# A nanobody against a Georgenia anti-anti-sigma factor

The binder, a nanobody, covers a largely helical surface of an anti-anti-sigma factor from Georgenia. Leucines and a phenylalanine form a hydrophobic patch there, bordered by a histidine and several acidic side chains.

Target sequence: MPPGSGSADNAAPWSGSTAVLTAGDRTRLVLAGEVDASMNEELATCTTEITRLGQPLDVDVRNVTFMDSSVLAVIARLTQRLSGPVRVIGPSESVRFLLELTHLVDVIEILDEDPDA

Starting nanobody: QVQLVESGGGLVQAGGSLRLSCAASGYTYGIDSMGWFRQAPGKEREGVAAMIDKKGKILYADSVKGRFTISRDKGKNTVYLQMDSLKPEDTATYYCAAVEWLSPYDFNLHWGQGTQVTVSS

Modelled complex:
Amino acid sequence: MPPGSGSADNAAPWSGSTAVLTAGDRTRLVLAGEVDASMNEELATCTTEITRLGQPLDVDVRNVTFMDSSVLAVIARLTQRLSGPVRVIGPSESVRFLLELTHLVDVIEILDEDPDA
Amino acid sequence: QVQLVESGGGLVQAGGSLRLSCAASGYTYGIDSMGWFRQAPGKEREGVAAMIDKKGKILYADSVKGRFTISRDKGKNTVYLQMDSLKPEDTATYYCAAVEWLSPYDFNLHWGQGTQVTVSS
Repeated sequence: MPPGSGSADNAAPWSGSTAVLTAGDRTRLVLAGEVDASMNEELATCTTEITRLGQPLDVDVRNVTFMDSSVLAVIARLTQRLSGPVRVIGPSESVRFLLELTHLVDVIEILDEDPDA
Repeated sequence: QVQLVESGGGLVQAGGSLRLSCAASGYTYGIDSMGWFRQAPGKEREGVAAMIDKKGKILYADSVKGRFTISRDKGKNTVYLQMDSLKPEDTATYYCAAVEWLSPYDFNLHWGQGTQVTVSS
């Protein structure tokens, strides 16, 4: 038994989360909550895996309440690395404004609903 | 180090007007887009108005169309939000946002500290 095991004292219930899933011939990056620079290591790991898989990408933002520049930059970088347009699923009005401000709307496809539902 | 400084907030009666301003300084590269977001207590931050300079495009949230006008001082990277016909539901902290392009492949989204707007009935 390692000493100090079981200490997870920074598990805030409303902090952001990330997950990378495969669904057929597409990869899906699922983001939720407030996704910001505190998640840079997780986002870097996700970016590496998504790039390794090389499949077309969906970014599911239906449960995102906030997104900062580090997350937007990850999306921008992935649009440059992957063939075919990155699809962004279910952006809130605030996320849509951010996509407009950063010109990402010019290089992604926005879907209002999950295309696989 | 980019700084966005908002001003012009305050208390106003319903039907009144306020003009917000946001001045950007300390940027190394050009500021491309500027805009306004707002957040009321217990609500998510929402977009209000934006100027997208590369496209010459202006956006408004449906809730403020016809009442709010975004504008910009040419050459000063200062954006304004003229808010007319204010309603109690416009009460929020208003945040300025700006996009600085660091390179063709990289940008930063900057936020101000916010200015309070309170509309009393």

Numbering is sequential along each chain, not by an antibody scheme. All structures and outcomes here are computer predictions, and none has been measured.

At the start, the binder's framework and CDR2 cover target F97 and L101, CDR1 meets target L101 and H103, and CDR3 reaches across to target L72 and Q80. Each variant changes the binder and is compared with the working design, the best so far. Changes carry forward only where stated.

## 1. K54V and K55R

K54V with K55R leaves predicted binding about the same. In CDR2, K54 rested against target H103 and K55 formed a salt bridge with target D106. Neither replacement keeps a steady contact, suggesting that these interactions contribute little here.

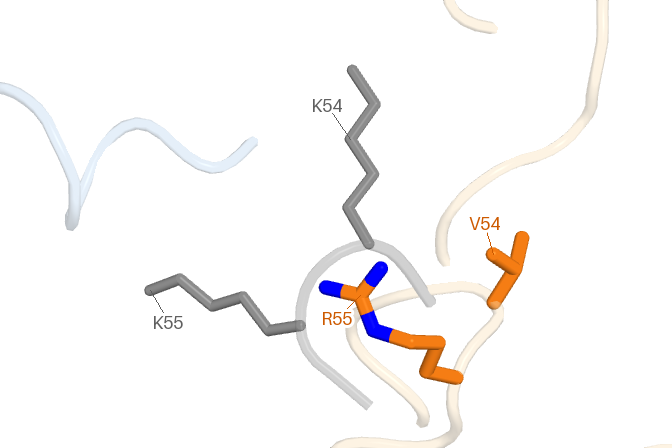
K54V and K55R, with the old binder overlaid on the new pose, old side chains gray, new ones orange, and no target residue (otherwise blue) close enough to draw. Throughout, dashed lines are the polar contacts of just the one model drawn; the text counts only contacts that most of the models share.

## 2. V99Y and Y105D

Together, V99Y and Y105D are expected to make little difference to affinity. In CDR3, Y99 extends valine's contact with target L101 to T102 and H103, while D105 trades packing against target Q80 for a hydrogen bond. Binder W101 loses target H103, so gains and losses may cancel.

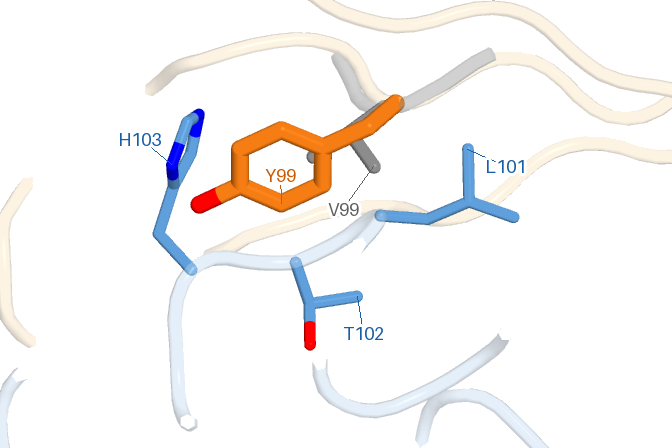
V99Y beside target L101, T102 and H103.

## 3. D32L and S33I

The CDR1 pair D32L and S33I is predicted to destabilize the complex greatly. D32 hydrogen-bonded to target H103, and S33 to the backbone of target L101. Hydrocarbon side chains can make neither bond, which probably explains the cost, although I33 still touches that leucine.

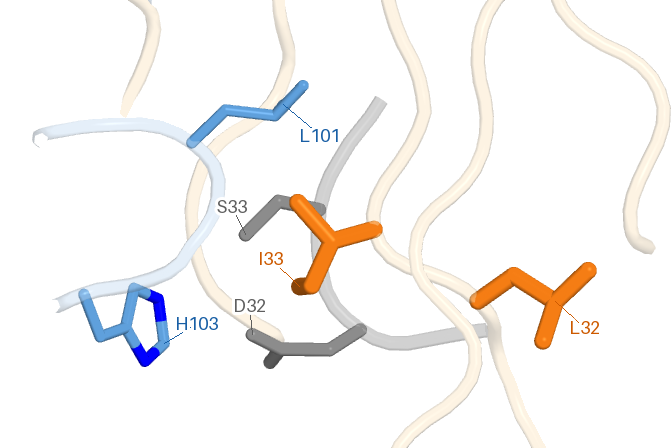
D32L and S33I near target L101 and H103.

## 4. S33G, L59G, F107L and N108P

Combining S33G, L59G, F107L and N108P is expected to give a far weaker binder. No reliable pose emerges, so the new contacts are unknown. The changes remove the serine hydroxyl, the side chain covering target F97 and E100, and the ring against target L72 and T102, while proline constrains CDR3.

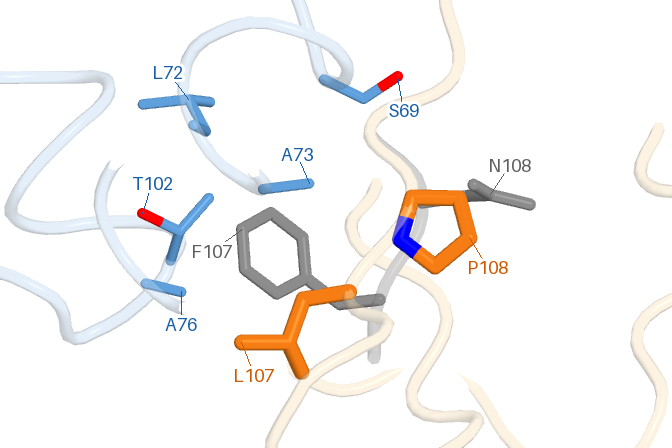
F107L and N108P with target S69, L72, A73, A76 and T102.

## 5. S33I, K55R, V99F and L109Y

Predicted binding weakens sharply with S33I, K55R, V99F and L109Y. The binder's placement is too uncertain to read contacts from. Position 33 again cannot bond through its side chain, and rings replacing V99 and L109 might crowd target L101 and S69.

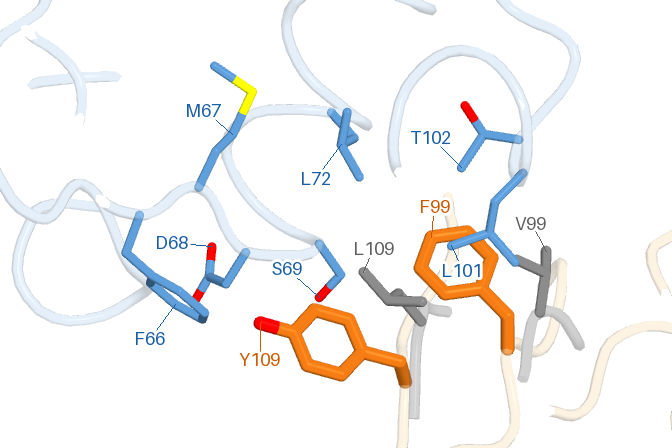
V99F and L109Y near target F66, S69, L72, L101 and T102.

## 6. K54H, K55N, L59R and L109Q

The set K54H, K55N, L59R and L109Q is expected to reduce affinity. H54 and N55 lose touch with target H103 and D106, while Q109 stays against target S69. R59 forms a salt bridge with target E100, but binder K57 loses its own, so the new charge may merely replace an existing pairing.

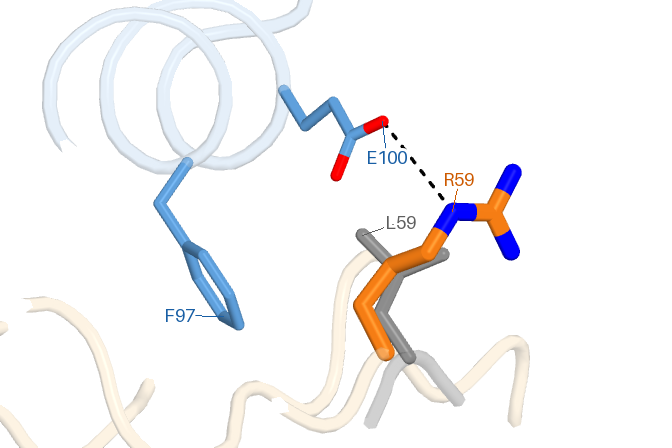
L59R beside target F97 and E100.

## 7. W101I and Y105L

W101I and Y105L, both in CDR3, are predicted to stabilize the complex. I101 only grazes target H103, where tryptophan had packed. L105 retains target Q80 and adds target V107, and binder F107 now reaches target L104. The smaller aliphatic side chains may let the loop settle closer to this hydrophobic surface. Both carry forward into the working design.

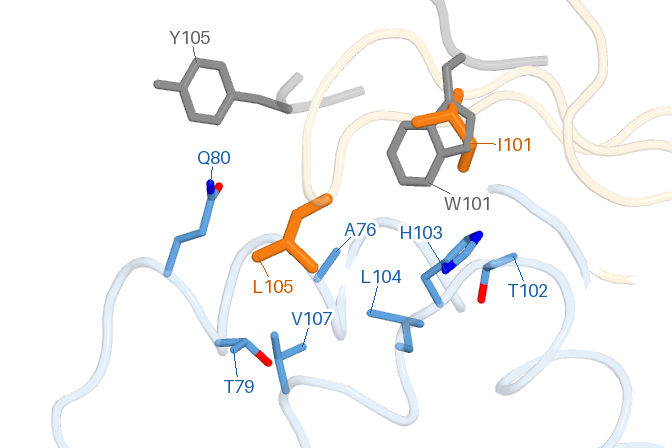
W101I and Y105L, with the old binder overlaid on the new pose, near target Q80, H103, L104 and V107.

## 8. S33D and A50S

With S33D and A50S, the nanobody is expected to be a weaker binder. D33 gives up the bond to the backbone of target L101 and bonds to target H103 instead, while binder D32 loses that partner. S50 keeps alanine's contacts with target F97 and L101, but its hydroxyl may suit those nonpolar neighbors poorly.

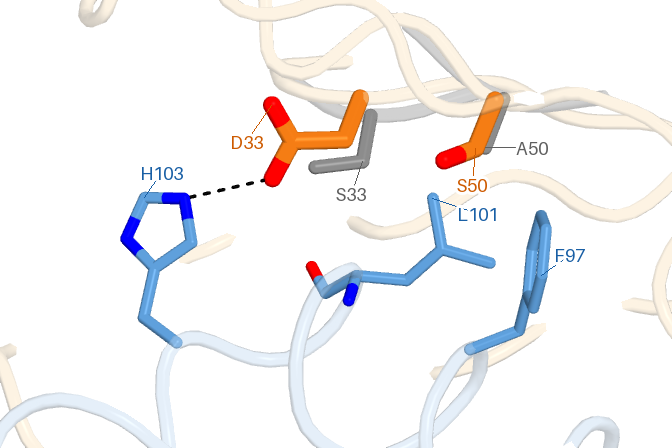
S33D and A50S with target F97, L101 and H103.

## 9. M34A and V99F

M34A plus V99F is predicted to weaken binding. CDR1 position 34 hardly meets the target in either form. F99 adds target H103 to valine's contacts, but binder L105 and F107 lose target V107 and L104. The ring may shift CDR3, or alanine may leave the nanobody's core underfilled.

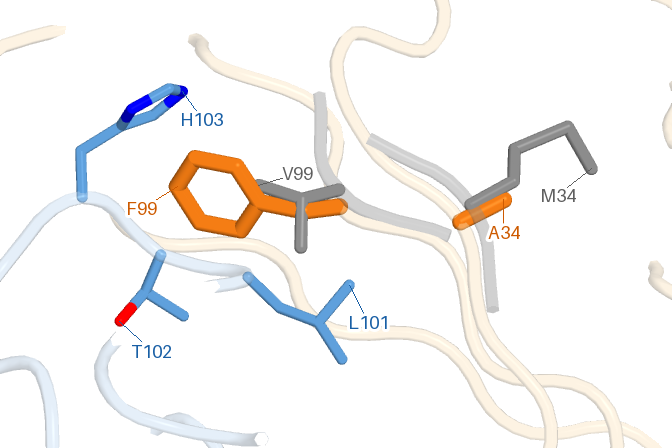
M34A and V99F near target L101, T102 and H103.

## 10. M34F, A50E, I52P and L105R

A large drop in affinity is expected from M34F, A50E, I52P and L105R. F34 remains marginal to the interface, E50 puts a charge against target F97 and L101, and P52 loses isoleucine's contact with target E100. R105 hydrogen-bonds to target T79 but leaves V107. Charges on hydrophobic surface are a plausible cause.

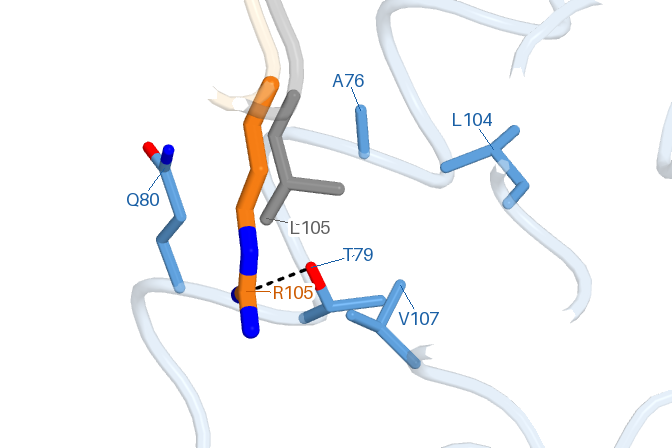
L105R among target A76, T79, Q80, L104 and V107.

## 11. D32G, K55L, F107W and L109P

D32G, K55L, F107W and L109P together are predicted to destabilize the complex severely. G32 and L55 lose their predecessors' polar links to target H103 and D106. The larger W107 meets target A76 and T102 but leaves L72 and L104. P109 picks up target L72 and T102, evidently without making up for the losses.

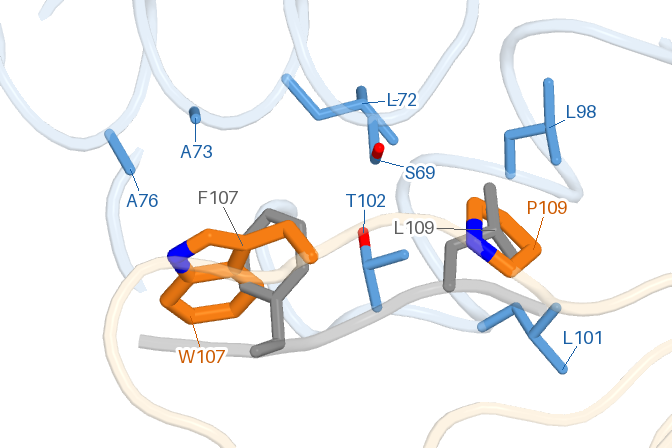
F107W and L109P with target S69, L72, A76 and T102.

## 12. S33I and I101E

The variant carrying S33I and I101E is expected to be a much weaker binder. I33 touches target L101 without serine's backbone bond, and binder D32 loses its bond to target H103. E101 finds no steady partner, where isoleucine brushed that histidine. The disrupted CDR1 bonding is a likely contributor.

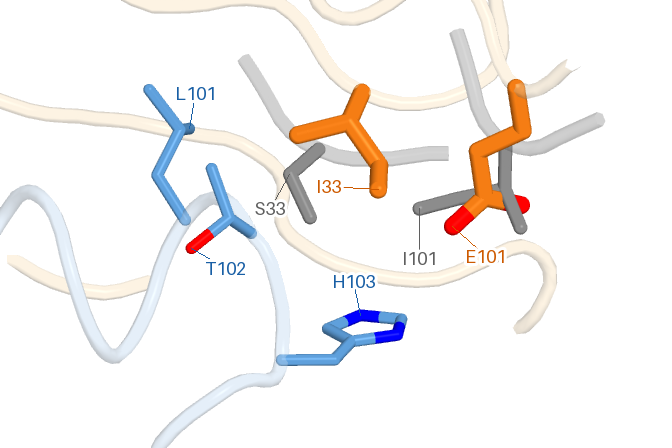
S33I and I101E near target L101, T102 and H103.

## 13. S33K and I52S

S33K with I52S is predicted to weaken binding substantially. The long lysine bonds to the backbone of target E100 instead of L101. S52 no longer reaches target E100, and binder A50 and K55 also lose contacts, suggesting that CDR2 sits less snugly.

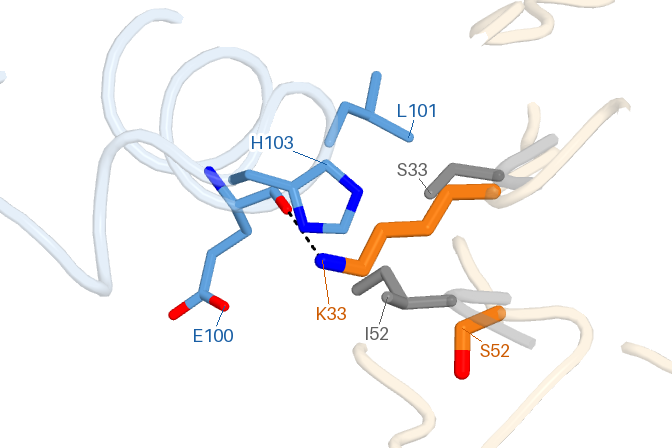
S33K and I52S with target E100, L101 and H103.

## 14. L105K and L109A

Affinity is expected to fall steeply with L105K and L109A. K105 bonds to the backbone of target T79 but, like arginine earlier, abandons target V107. A109 scarcely reaches target S69, and binder K55 loses its contacts. Reduced nonpolar packing along CDR3 may outweigh the new bond.

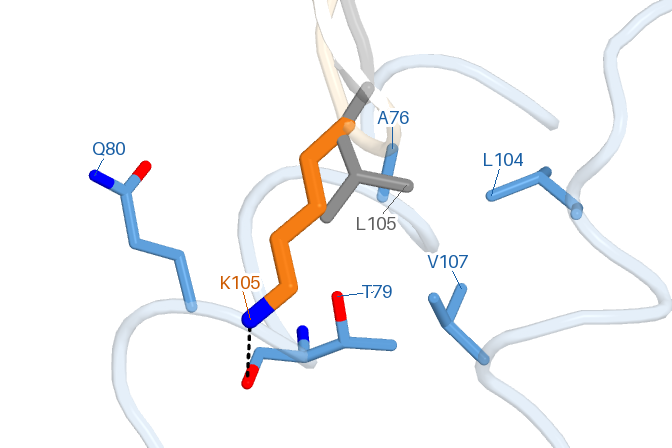
L105K among target A76, T79, Q80, L104 and V107.

## 15. S33A and F107L

The pairing of S33A and F107L is predicted to destabilize the complex markedly. A33 stays against target L101 but lacks the hydroxyl that bonded to its backbone. L107 keeps target T102 and loses L72 and L104. Either loss could account for the result.

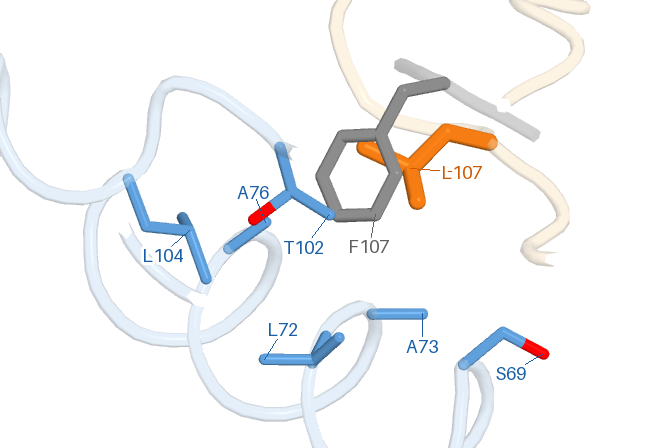
F107L with target L72, A76, T102 and L104.

## 16. L59M and F107Y

L59M and F107Y are expected to yield a weaker binder. M59 preserves leucine's contacts with target F97 and E100, whereas Y107 retains target T102 but loses L72 and L104. That points tentatively to position 107, where an added hydroxyl may not fit between the target's leucines.

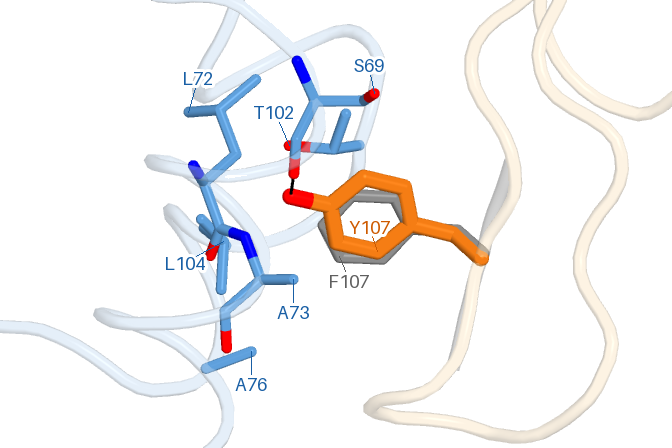
F107Y with target L72, A76, T102 and L104.

## 17. S33W and L59R

Introducing S33W and L59R is expected to reduce affinity greatly. W33 lies against target L101 and H103, but the CDR1 hydrogen bonds to both disappear. R59 forms salt bridges with target E93 and E100 while binder K55 loses target D106. The new charge pairs apparently cannot compensate.

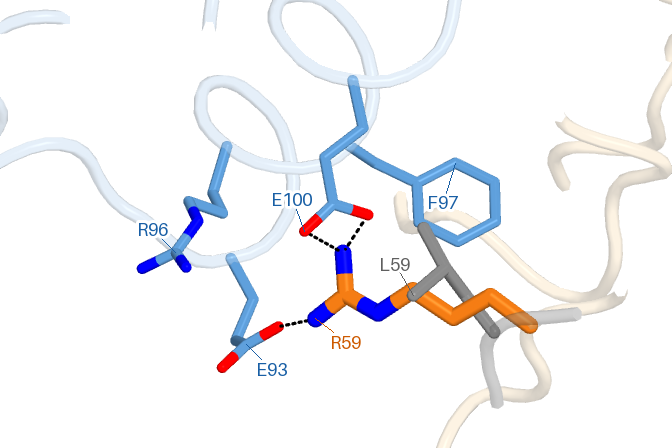
L59R near target E93, R96, F97 and E100.

## 18. M34Y, D53I, K54S and L59Y

The combination of M34Y, D53I, K54S and L59Y is predicted to strengthen binding. Positions 34, 53 and 54 have little or no target contact before or after. Y59 keeps leucine's packing on target F97 and E100 and adds a hydrogen bond to E100, as binder K57 loses its salt bridge there. A ring with a polar tip seems suited to this mixed site, though its contribution is not isolated. All four changes enter the working design.

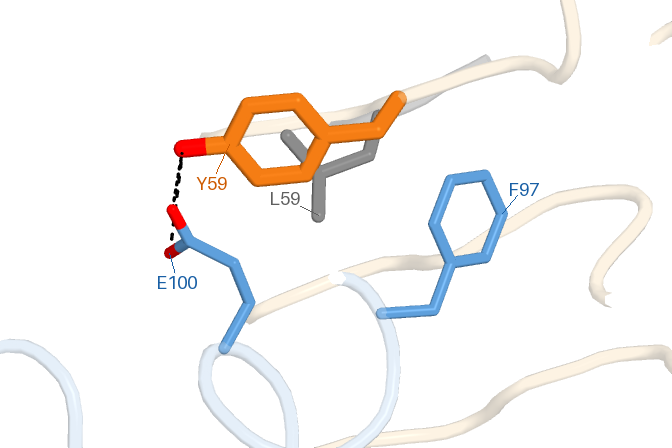
L59Y beside target F97 and E100.

## 19. S33W and F107I

S33W alongside F107I is predicted to weaken binding drastically. No dependable pose is found, so contacts cannot explain the result. The changes remove both the hydroxyl that bonded to target L101 and the ring that spanned target L72, T102 and L104.

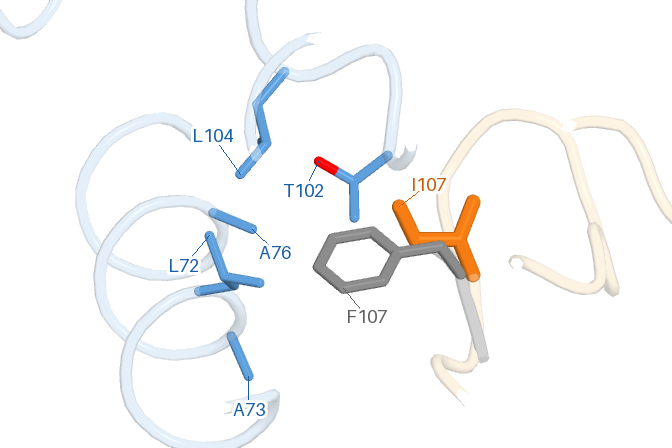
F107I, with the variant overlaid on the earlier design's pose, near target L72, A76, T102 and L104.

## The final design and what the target wants

Variant 18 is the best overall, carrying M34Y, D53I, K54S, L59Y, W101I and Y105L. Its interface is modelled with confidence, and it is expected to be a far stronger binder than the start.

Final nanobody: QVQLVESGGGLVQAGGSLRLSCAASGYTYGIDSYGWFRQAPGKEREGVAAMIISKGKIYYADSVKGRFTISRDKGKNTVYLQMDSLKPEDTATYYCAAVEILSPLDFNLHWGQGTQVTVSS

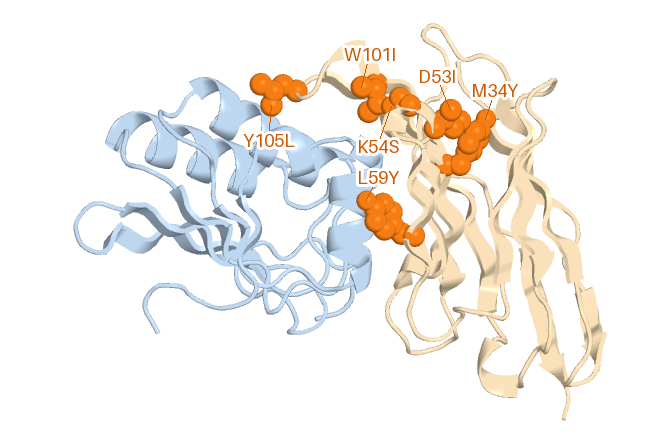
The final complex, with the target pale blue, the binder pale orange and side chains that differ from the start as orange spheres.

The predictions favor nonpolar cover for target F97, L98 and L101, supplied by binder F37, A50, I52, V99 and W111. In CDR3 they favor phenylalanine at 107, against target L72, T102 and L104, with isoleucine at 101 and leucine at 105, the latter reaching target V107.

They also favor a few well-placed polar groups on the binder: S33 for the backbone of target L101, D32 for target H103, and Y59 for target E100 beside F97. Every variant replacing S33 or F107 fares worse, although each includes other changes.

The predictions argue against polar or charged side chains at binder position 50, positive charge at 105, and trading CDR1 hydrogen bonds for bulk. Salt bridges at the rim appear secondary: the one from binder K55 can go at little predicted cost, and neither variant that forms them through R59 comes out ahead.